User: How does a binder grip a site where exposed hydrophobic side chains sit among acidic ones? My target is a carrier domain-containing protein from Actinomycetes, and I start from an 82-residue minibinder.

Target: MFELLKSVMSEVLLLDVDGVRPDALREDAGLDSLAVVELSMVLSQHHGIEVTDDELFELDTVAEIVALMEQRKRTAA

Starting binder: SPPLTDIEKRLGRAFIDAVAERAERVARAEGGRLSKEEIYERAARELLQQRPNPAYPPIVLRYIREQGLDDELARFLRRRLQ

Structure prediction before any mutation:
């Protein structure tokens, strides 16, 4: 799941992910208000992971985003 | 023209919010040395360089118009993005 998140960040959002660790702050990883809207769209439309931009924006770290993605993928069955 | 879709409204709002977030960081870093206009210009330029999608400026302009936004940031963006 973390590798999926990094692939979307680099390929769709055009962010530099080489130094991004799970404990990185969302803001420091470049996931501002606009990026989280774009991320939520891609995750919902192309990966079946139903998260909203509001939910993503409230999270502090990349690891918390991954945990939410894992939770939402398991409940989407 | 057709009205903005729900996703276009979310993108328009999110763009404005992202400029405000960056402007806050610019203002804090400069310690009051820049005018509000200079802060907004730096914030908007940096965001547009990071997000070079040419669809965003027209969406933001339509959003500002349709929502009737007239605060200082909205007026700046209306001038800047045309």
């Amino acid at each position: 799941m973390f590798e999926l998140l990094k692939s979307v960040m680099s390929e769709v959002l055009l962010l530099d992910v080489d130094g991004v660790r799970p404990d990185a702050l969302r803001e420091d990883a470049g996931l501002d208000s606009l990026a989280v809207v774009e991320l939520s769209m891609v995750l919902s439309q192309h990966h079946g992971i139903e998260v909203t931009d509001d939910e993503l924006f409230e999270l502090d770290t990349v690891a918390e985003i991954v945990a939410l993605m894992e939770q939402r993928k398991r409940t989407a069955a | 023209s057709p009205p903005l879709t729900d996703i276009e409204k979310r993108l328009g709002r999110a763009f404005i919010d992202a400029v405000a977030e960056r402007a806050e960081r610019v203002a804090r870093a400069e310690g009051g040395r820049l005018s509000k206009e200079e802060i907004y210009e730096r914030a908007a330029r940096e965001l547009l360089q990071q997000r070079p999608n040419p669809a965003y400026p027209p969406i933001v302009l339509r959003y500002i118009r349709e929502q009737g936004l007239d605060d200082e940031l909205a007026r700046f963006l209306r001038r800047r993005l045309q």

Advisor: It has to cover the greasy surface without stranding nearby charges away from water or a partner. Here the target presents Leu34, Val37 and Met41 alongside Asp32, Glu38 and Asp53. All the structures and binding outcomes that follow are computed, not measured.

User: Determine whether binding rises after Ile7Leu in the binder.

Advisor: Yes, predicted binding rises, and this candidate becomes the reference, the design that further changes build on. Either side chain at this helix 1 position rests against target Met41, so the contacts alone don't explain the gain.

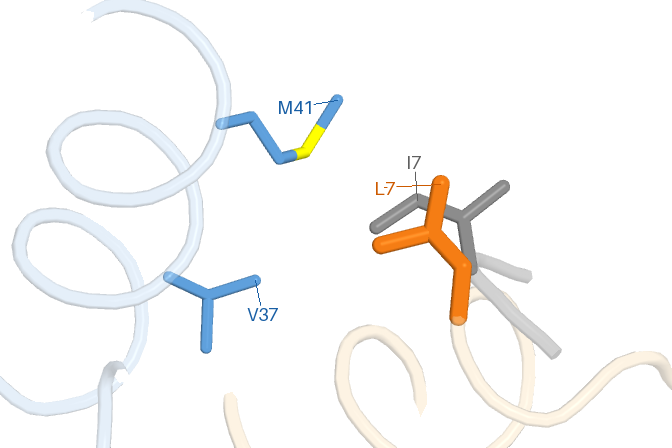
Ile7Leu beside target Val37 and Met41, with the old side chain gray, the new one orange and target residues blue. Dashes in these pictures mark polar contacts in a single prediction; the text goes by what most predictions agree on, which may be fewer bonds.

User: Is Arg10Lys worth synthesizing if my goal is tighter binding?

Advisor: Likely so: it is predicted to bind better and becomes the reference. Lysine keeps helix 1's salt bridge to target Asp53 and adds packing against that residue and Val37, while binder Glu21 picks up target Phe57. The shorter cation may fit more snugly.

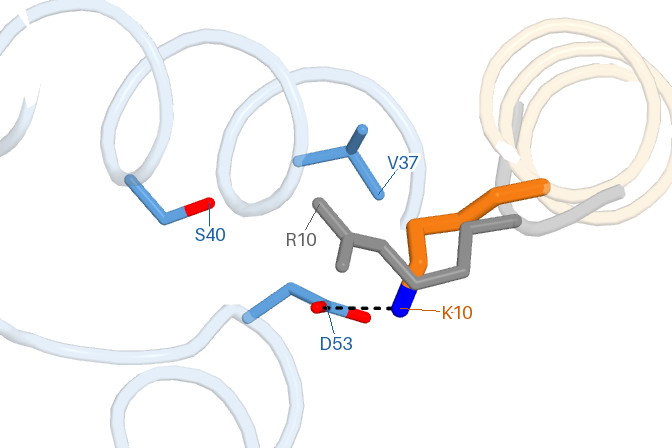
Arg10Lys with target Val37, Ser40 and Asp53.

User: Compare Ala18Val with the reference: which binds more tightly?

Advisor: The reference, by a wide predicted margin. This helix 1 alanine only grazes target Asp32, Ser33 and Leu34. Valine presses against Asp32, and binder Glu21 loses its hydrogen bonds to target Ser33 and its Phe57 contact, suggesting that the branched side chain props the helix away.

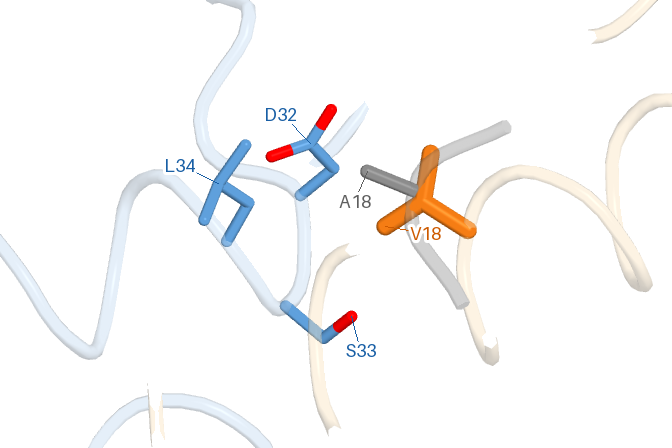
Ala18Val with target Asp32, Ser33 and Leu34.

User: What do Asp6Glu and Ala14Gly together do to binding?

Advisor: They strengthen predicted binding, and both helix 1 changes join the reference. Position 6 has no lasting target contact either way. Ala14 lies against target Leu34 and Val37, whereas glycine forms a backbone-to-backbone hydrogen bond with Leu34, which binder Leu47 now also touches. Removing the methyl plausibly allows a closer approach, though neither change is tested alone.

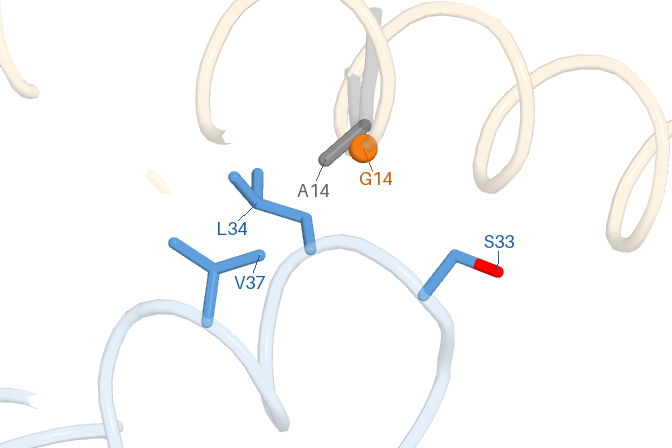
Ala14Gly with target Ser33, Leu34 and Val37.

User: Would you expect Gly14Leu with Tyr56His to loosen the binder's hold?

Advisor: Yes, I expect a much looser hold. In the reference, Gly14 meets the target's Leu34 backbone, and Tyr56 in helix 3 contacts target Leu34 and Glu38. The candidate has no reliable modelled placement, so its contacts are unknown and the blame can't be divided.

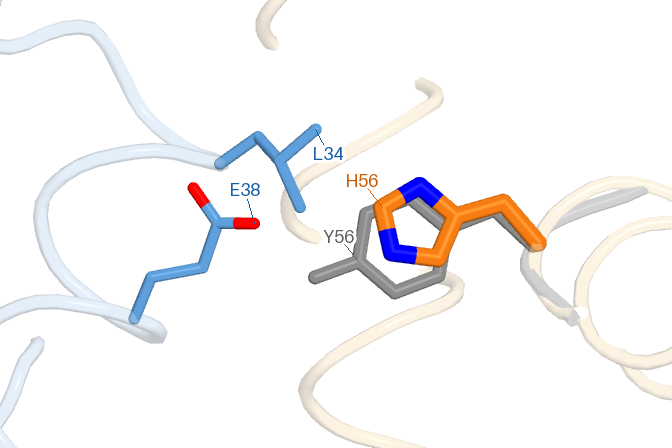
Tyr56His laid onto the reference pose, with target Leu34 and Glu38.

User: Determine whether binding rises after Glu21Asn.

Advisor: No, predicted binding falls sharply. From helix 1, Glu21 hydrogen-bonds to both the backbone and side chain of target Ser33, despite the like charge of Asp32 nearby. Asparagine, perhaps too short, makes no lasting contact, and binder Ala18 also leaves target Asp32.

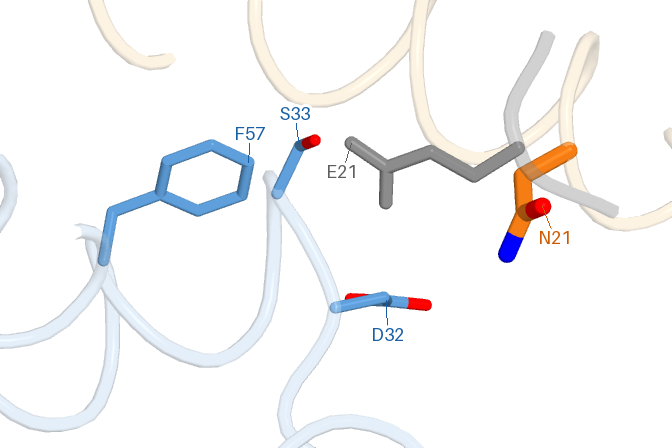
Glu21Asn with target Asp32, Ser33 and Phe57.

User: Is Glu21Gly with Tyr56His worth making for tighter binding?

Advisor: No, it is predicted to bind far worse. Glycine gives up both hydrogen bonds to target Ser33. Histidine still touches target Leu34 and hydrogen-bonds to Glu38, but no longer packs against the latter; binder Arg51 gains packing with target Leu13. The Ser33 loss echoes Glu21Asn, although histidine may contribute too.

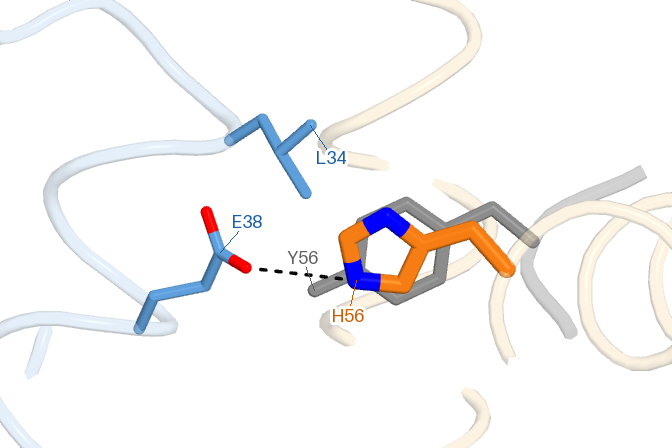
Tyr56His with target Leu34 and Glu38.

User: Which binds more tightly, Gly14Phe or the reference?

Advisor: The reference is predicted to, by far. Glycine allows backbone contact with target Leu34, while phenylalanine yields no trustworthy bound arrangement. There is probably no room for a ring where the chains come so close.

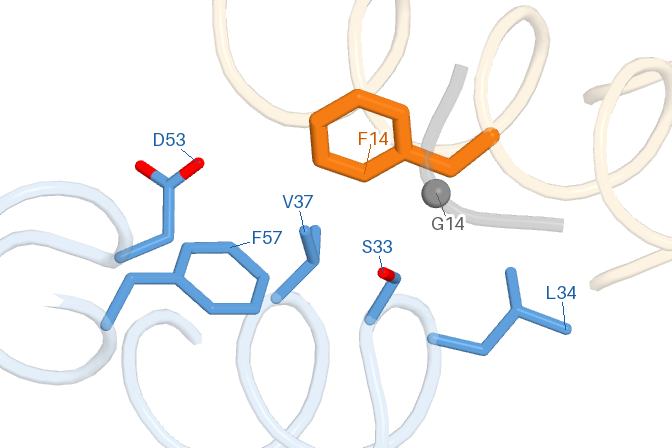
Gly14Phe with target Ser33, Leu34, Val37, Asp53 and Phe57.

User: What does Arg51Met do to binding?

Advisor: It greatly weakens modelled binding. This loop arginine hydrogen-bonds to the target's Leu13 backbone, forms a salt bridge with Glu38 and leans on Leu34. Methionine keeps only the Leu34 contact. Binder Pro52 gains packing against target Leu13 and Glu38, but binder Ala18 loses target Asp32, and binder Leu47 and Tyr56 lose target Leu34. Hydrophobic contact apparently can't replace the polar links.

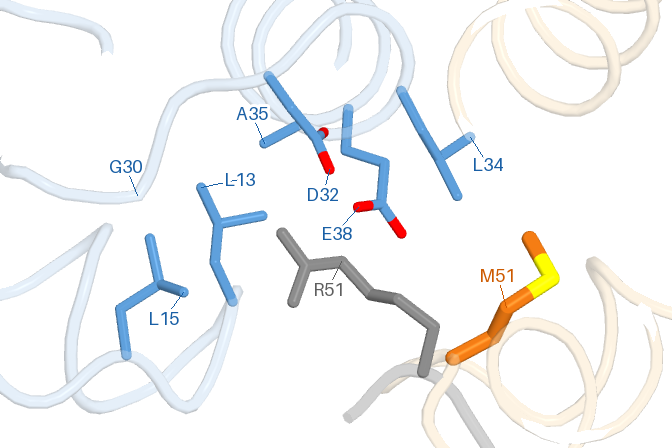
Arg51Met with target residues including Leu13, Leu34 and Glu38.

User: Would you expect Asp17Ala with Glu21Gln to loosen the hold?

Advisor: Yes, the predicted hold loosens. Position 17 in helix 1 just brushes target Ser33 either way. Glutamine removes the like-charge pairing with target Asp32 and keeps a hydrogen bond to Ser33, but loses the one to its backbone. That loss may matter most, though the changes aren't separated.

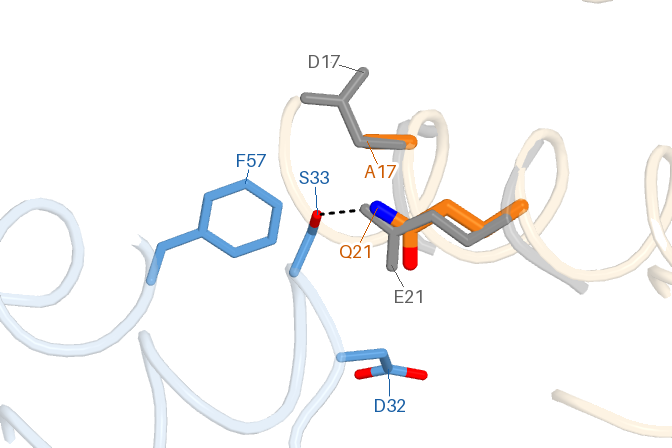
Glu21Gln and Asp17Ala with target Asp32, Ser33 and Phe57.

User: Determine whether binding rises after Asp17Leu.

Advisor: No, predicted binding stays about flat, so the reference keeps aspartate. Leucine turns a glancing touch on target Ser33 into packing, while binder Leu47 loses target Leu34. These effects may cancel, or both may be minor.

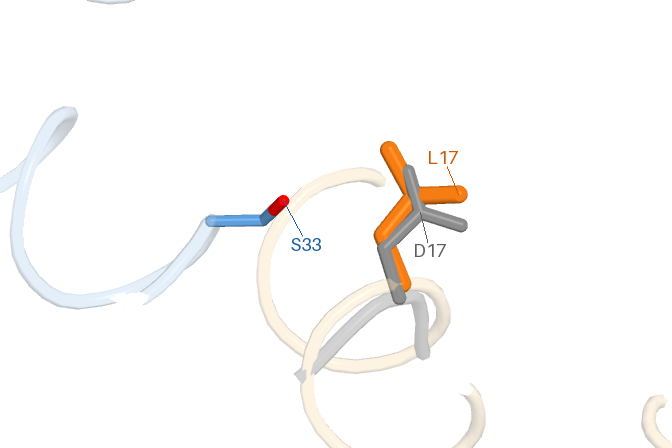
Asp17Leu with target Ser33.

User: Is Lys10Arg with Ala55Lys worth synthesizing for a tighter grip?

Advisor: No, expect much weaker binding. Arginine touches target Val37 but loses lysine's packing and salt bridge with Asp53. Position 55 in helix 3 has no stable target contact before or after. Arginine does form that bridge in the starting binder, so its surroundings may matter, and Ala55Lys could share the blame.

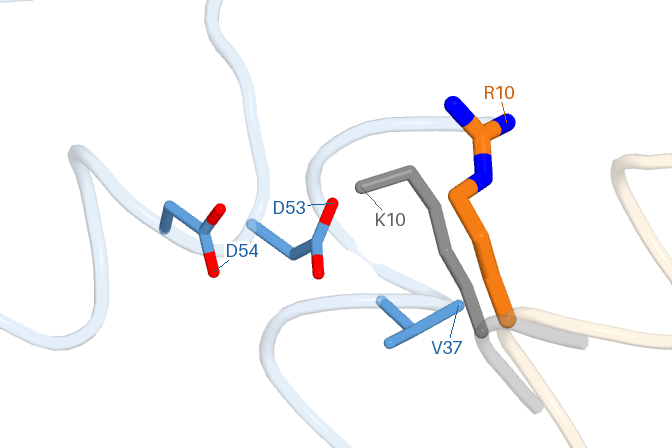
Lys10Arg with target Val37, Asp53 and Asp54.

User: Compare Gly14Ser with the reference: which holds more tightly?

Advisor: The reference does, in the predictions. Serine rests against target Leu34 in place of glycine's backbone hydrogen bond, and binder Ala18 and Leu47 lose their packing with target Asp32 and Leu34, respectively. Even a small side chain seems to act as a spacer.

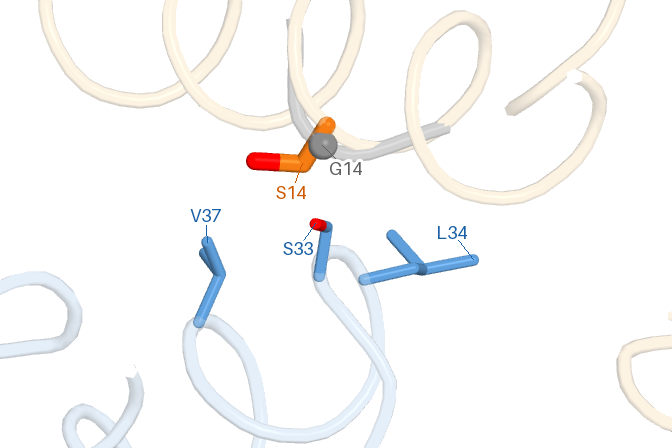
Gly14Ser with target Ser33, Leu34 and Val37.

User: What do Lys10Glu and Arg51Lys do to binding?

Advisor: Together they severely weaken predicted binding. The original residues form salt bridges with target Asp53 and Glu38, respectively, while the candidate has no dependable placement. Glutamate could repel Asp53, and lysine offers fewer hydrogen bonds than arginine, but both explanations are inferences.

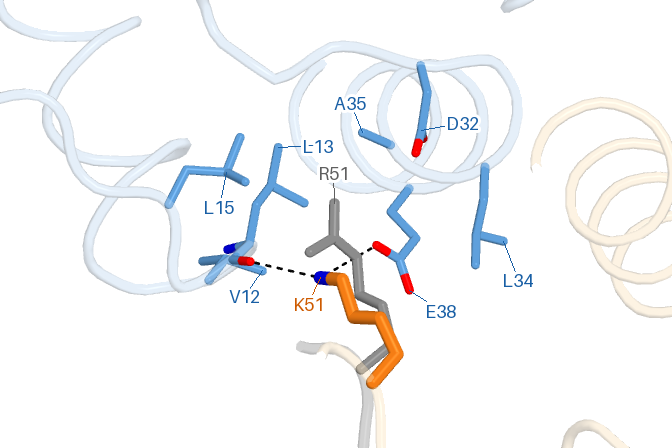
Arg51Lys with target residues including Leu13, Leu34 and Glu38.

User: Would you expect Lys10Gln with Glu21Met to loosen the hold?

Advisor: Yes, I expect it to loosen greatly. No convincing complex emerges to inspect. Chemically, glutamine can't reproduce the salt bridge to target Asp53, nor methionine the hydrogen bonds to target Ser33, so either change could be responsible.

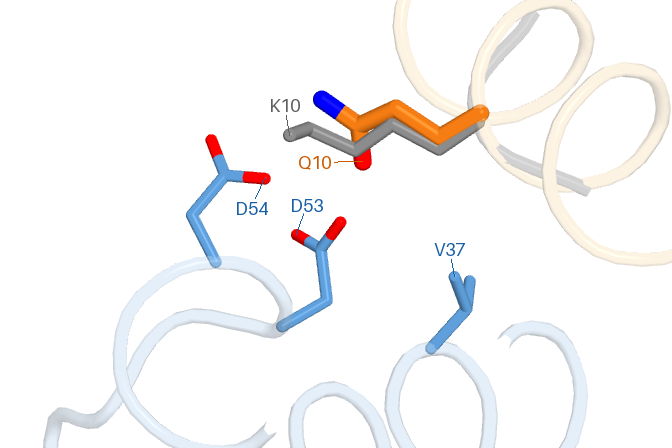
Lys10Gln laid onto the reference pose, with target Val37, Asp53 and Asp54.

User: Determine whether binding rises after Tyr56Lys.

Advisor: No, computed binding drops steeply, and the binder's position becomes uncertain. Tyrosine lies against target Leu34 and Glu38 and hydrogen-bonds to the latter. Lysine could pair with that acid in principle, but probably can't replace the ring's broad packing surface.

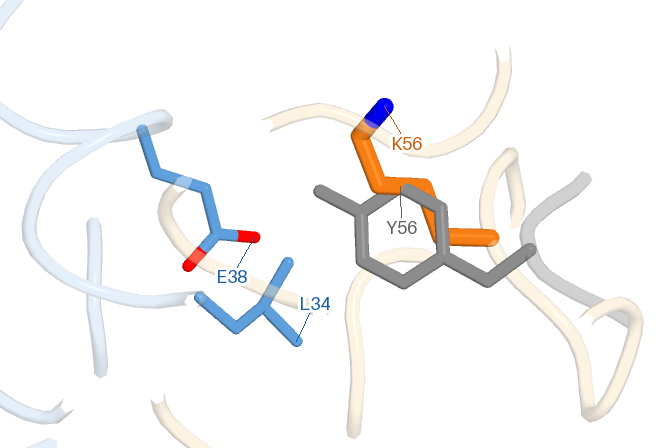
Tyr56Lys laid onto the reference pose, with target Leu34 and Glu38.

User: Is Arg51Glu worth making if I want tighter binding?

Advisor: No, it is predicted to bind far worse, with no credible bound structure. Replacing arginine would put a negative charge near target Glu38 and remove the hydrogen-bond donor for the Leu13 backbone, which likely explains the loss.

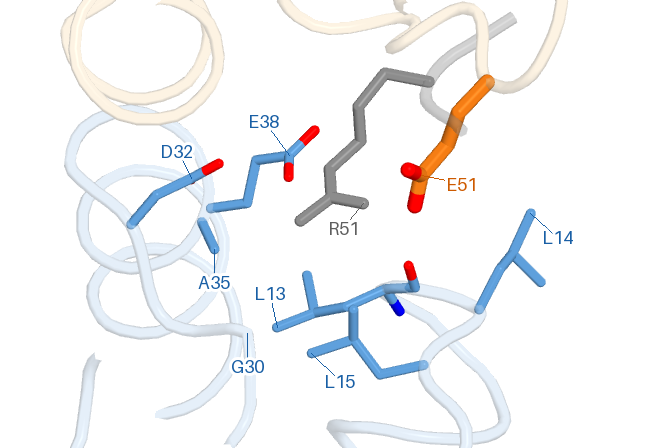
Arg51Glu laid onto the reference pose, with target residues including Leu13, Asp32 and Glu38.

User: Which design comes out best overall?

Advisor: The one carrying Asp6Glu, Ile7Leu, Arg10Lys and Ala14Gly. It is predicted to bind far better than the start, with a confidently modelled interface.

Final binder: SPPLTELEKKLGRGFIDAVAERAERVARAEGGRLSKEEIYERAARELLQQRPNPAYPPIVLRYIREQGLDDELARFLRRRLQ

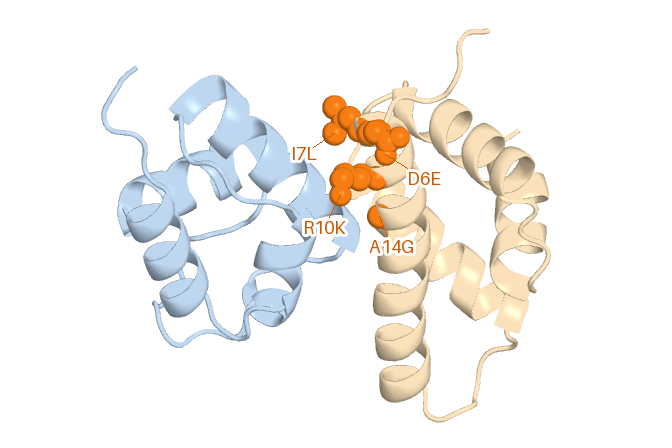
The final complex, with the target pale blue, the binder pale orange and side chains that differ from the start as orange spheres.

User: What does this target want from a binder?

Advisor: The predictions favor close packing around target Leu34, bordered by polar links. Along binder helix 1, that means Leu7 against target Met41, Leu11 against target Val37, and Gly14 meeting the target's backbone. They also favor a small Ala18, a positive Lys10 for target Asp53, and Glu21 to hydrogen-bond twice with target Ser33. Binder Leu47, Arg51 and Tyr56 gather around target Leu34, with arginine's charge and tyrosine's hydroxyl suited to target Glu38.

Binder position 17 tolerates leucine without predicted benefit. The predictions argue against a side chain at 14, valine's bulk at 18, a shorter neutral residue at 21, a neutral or acidic residue at 51, and lysine in place of the ring at 56.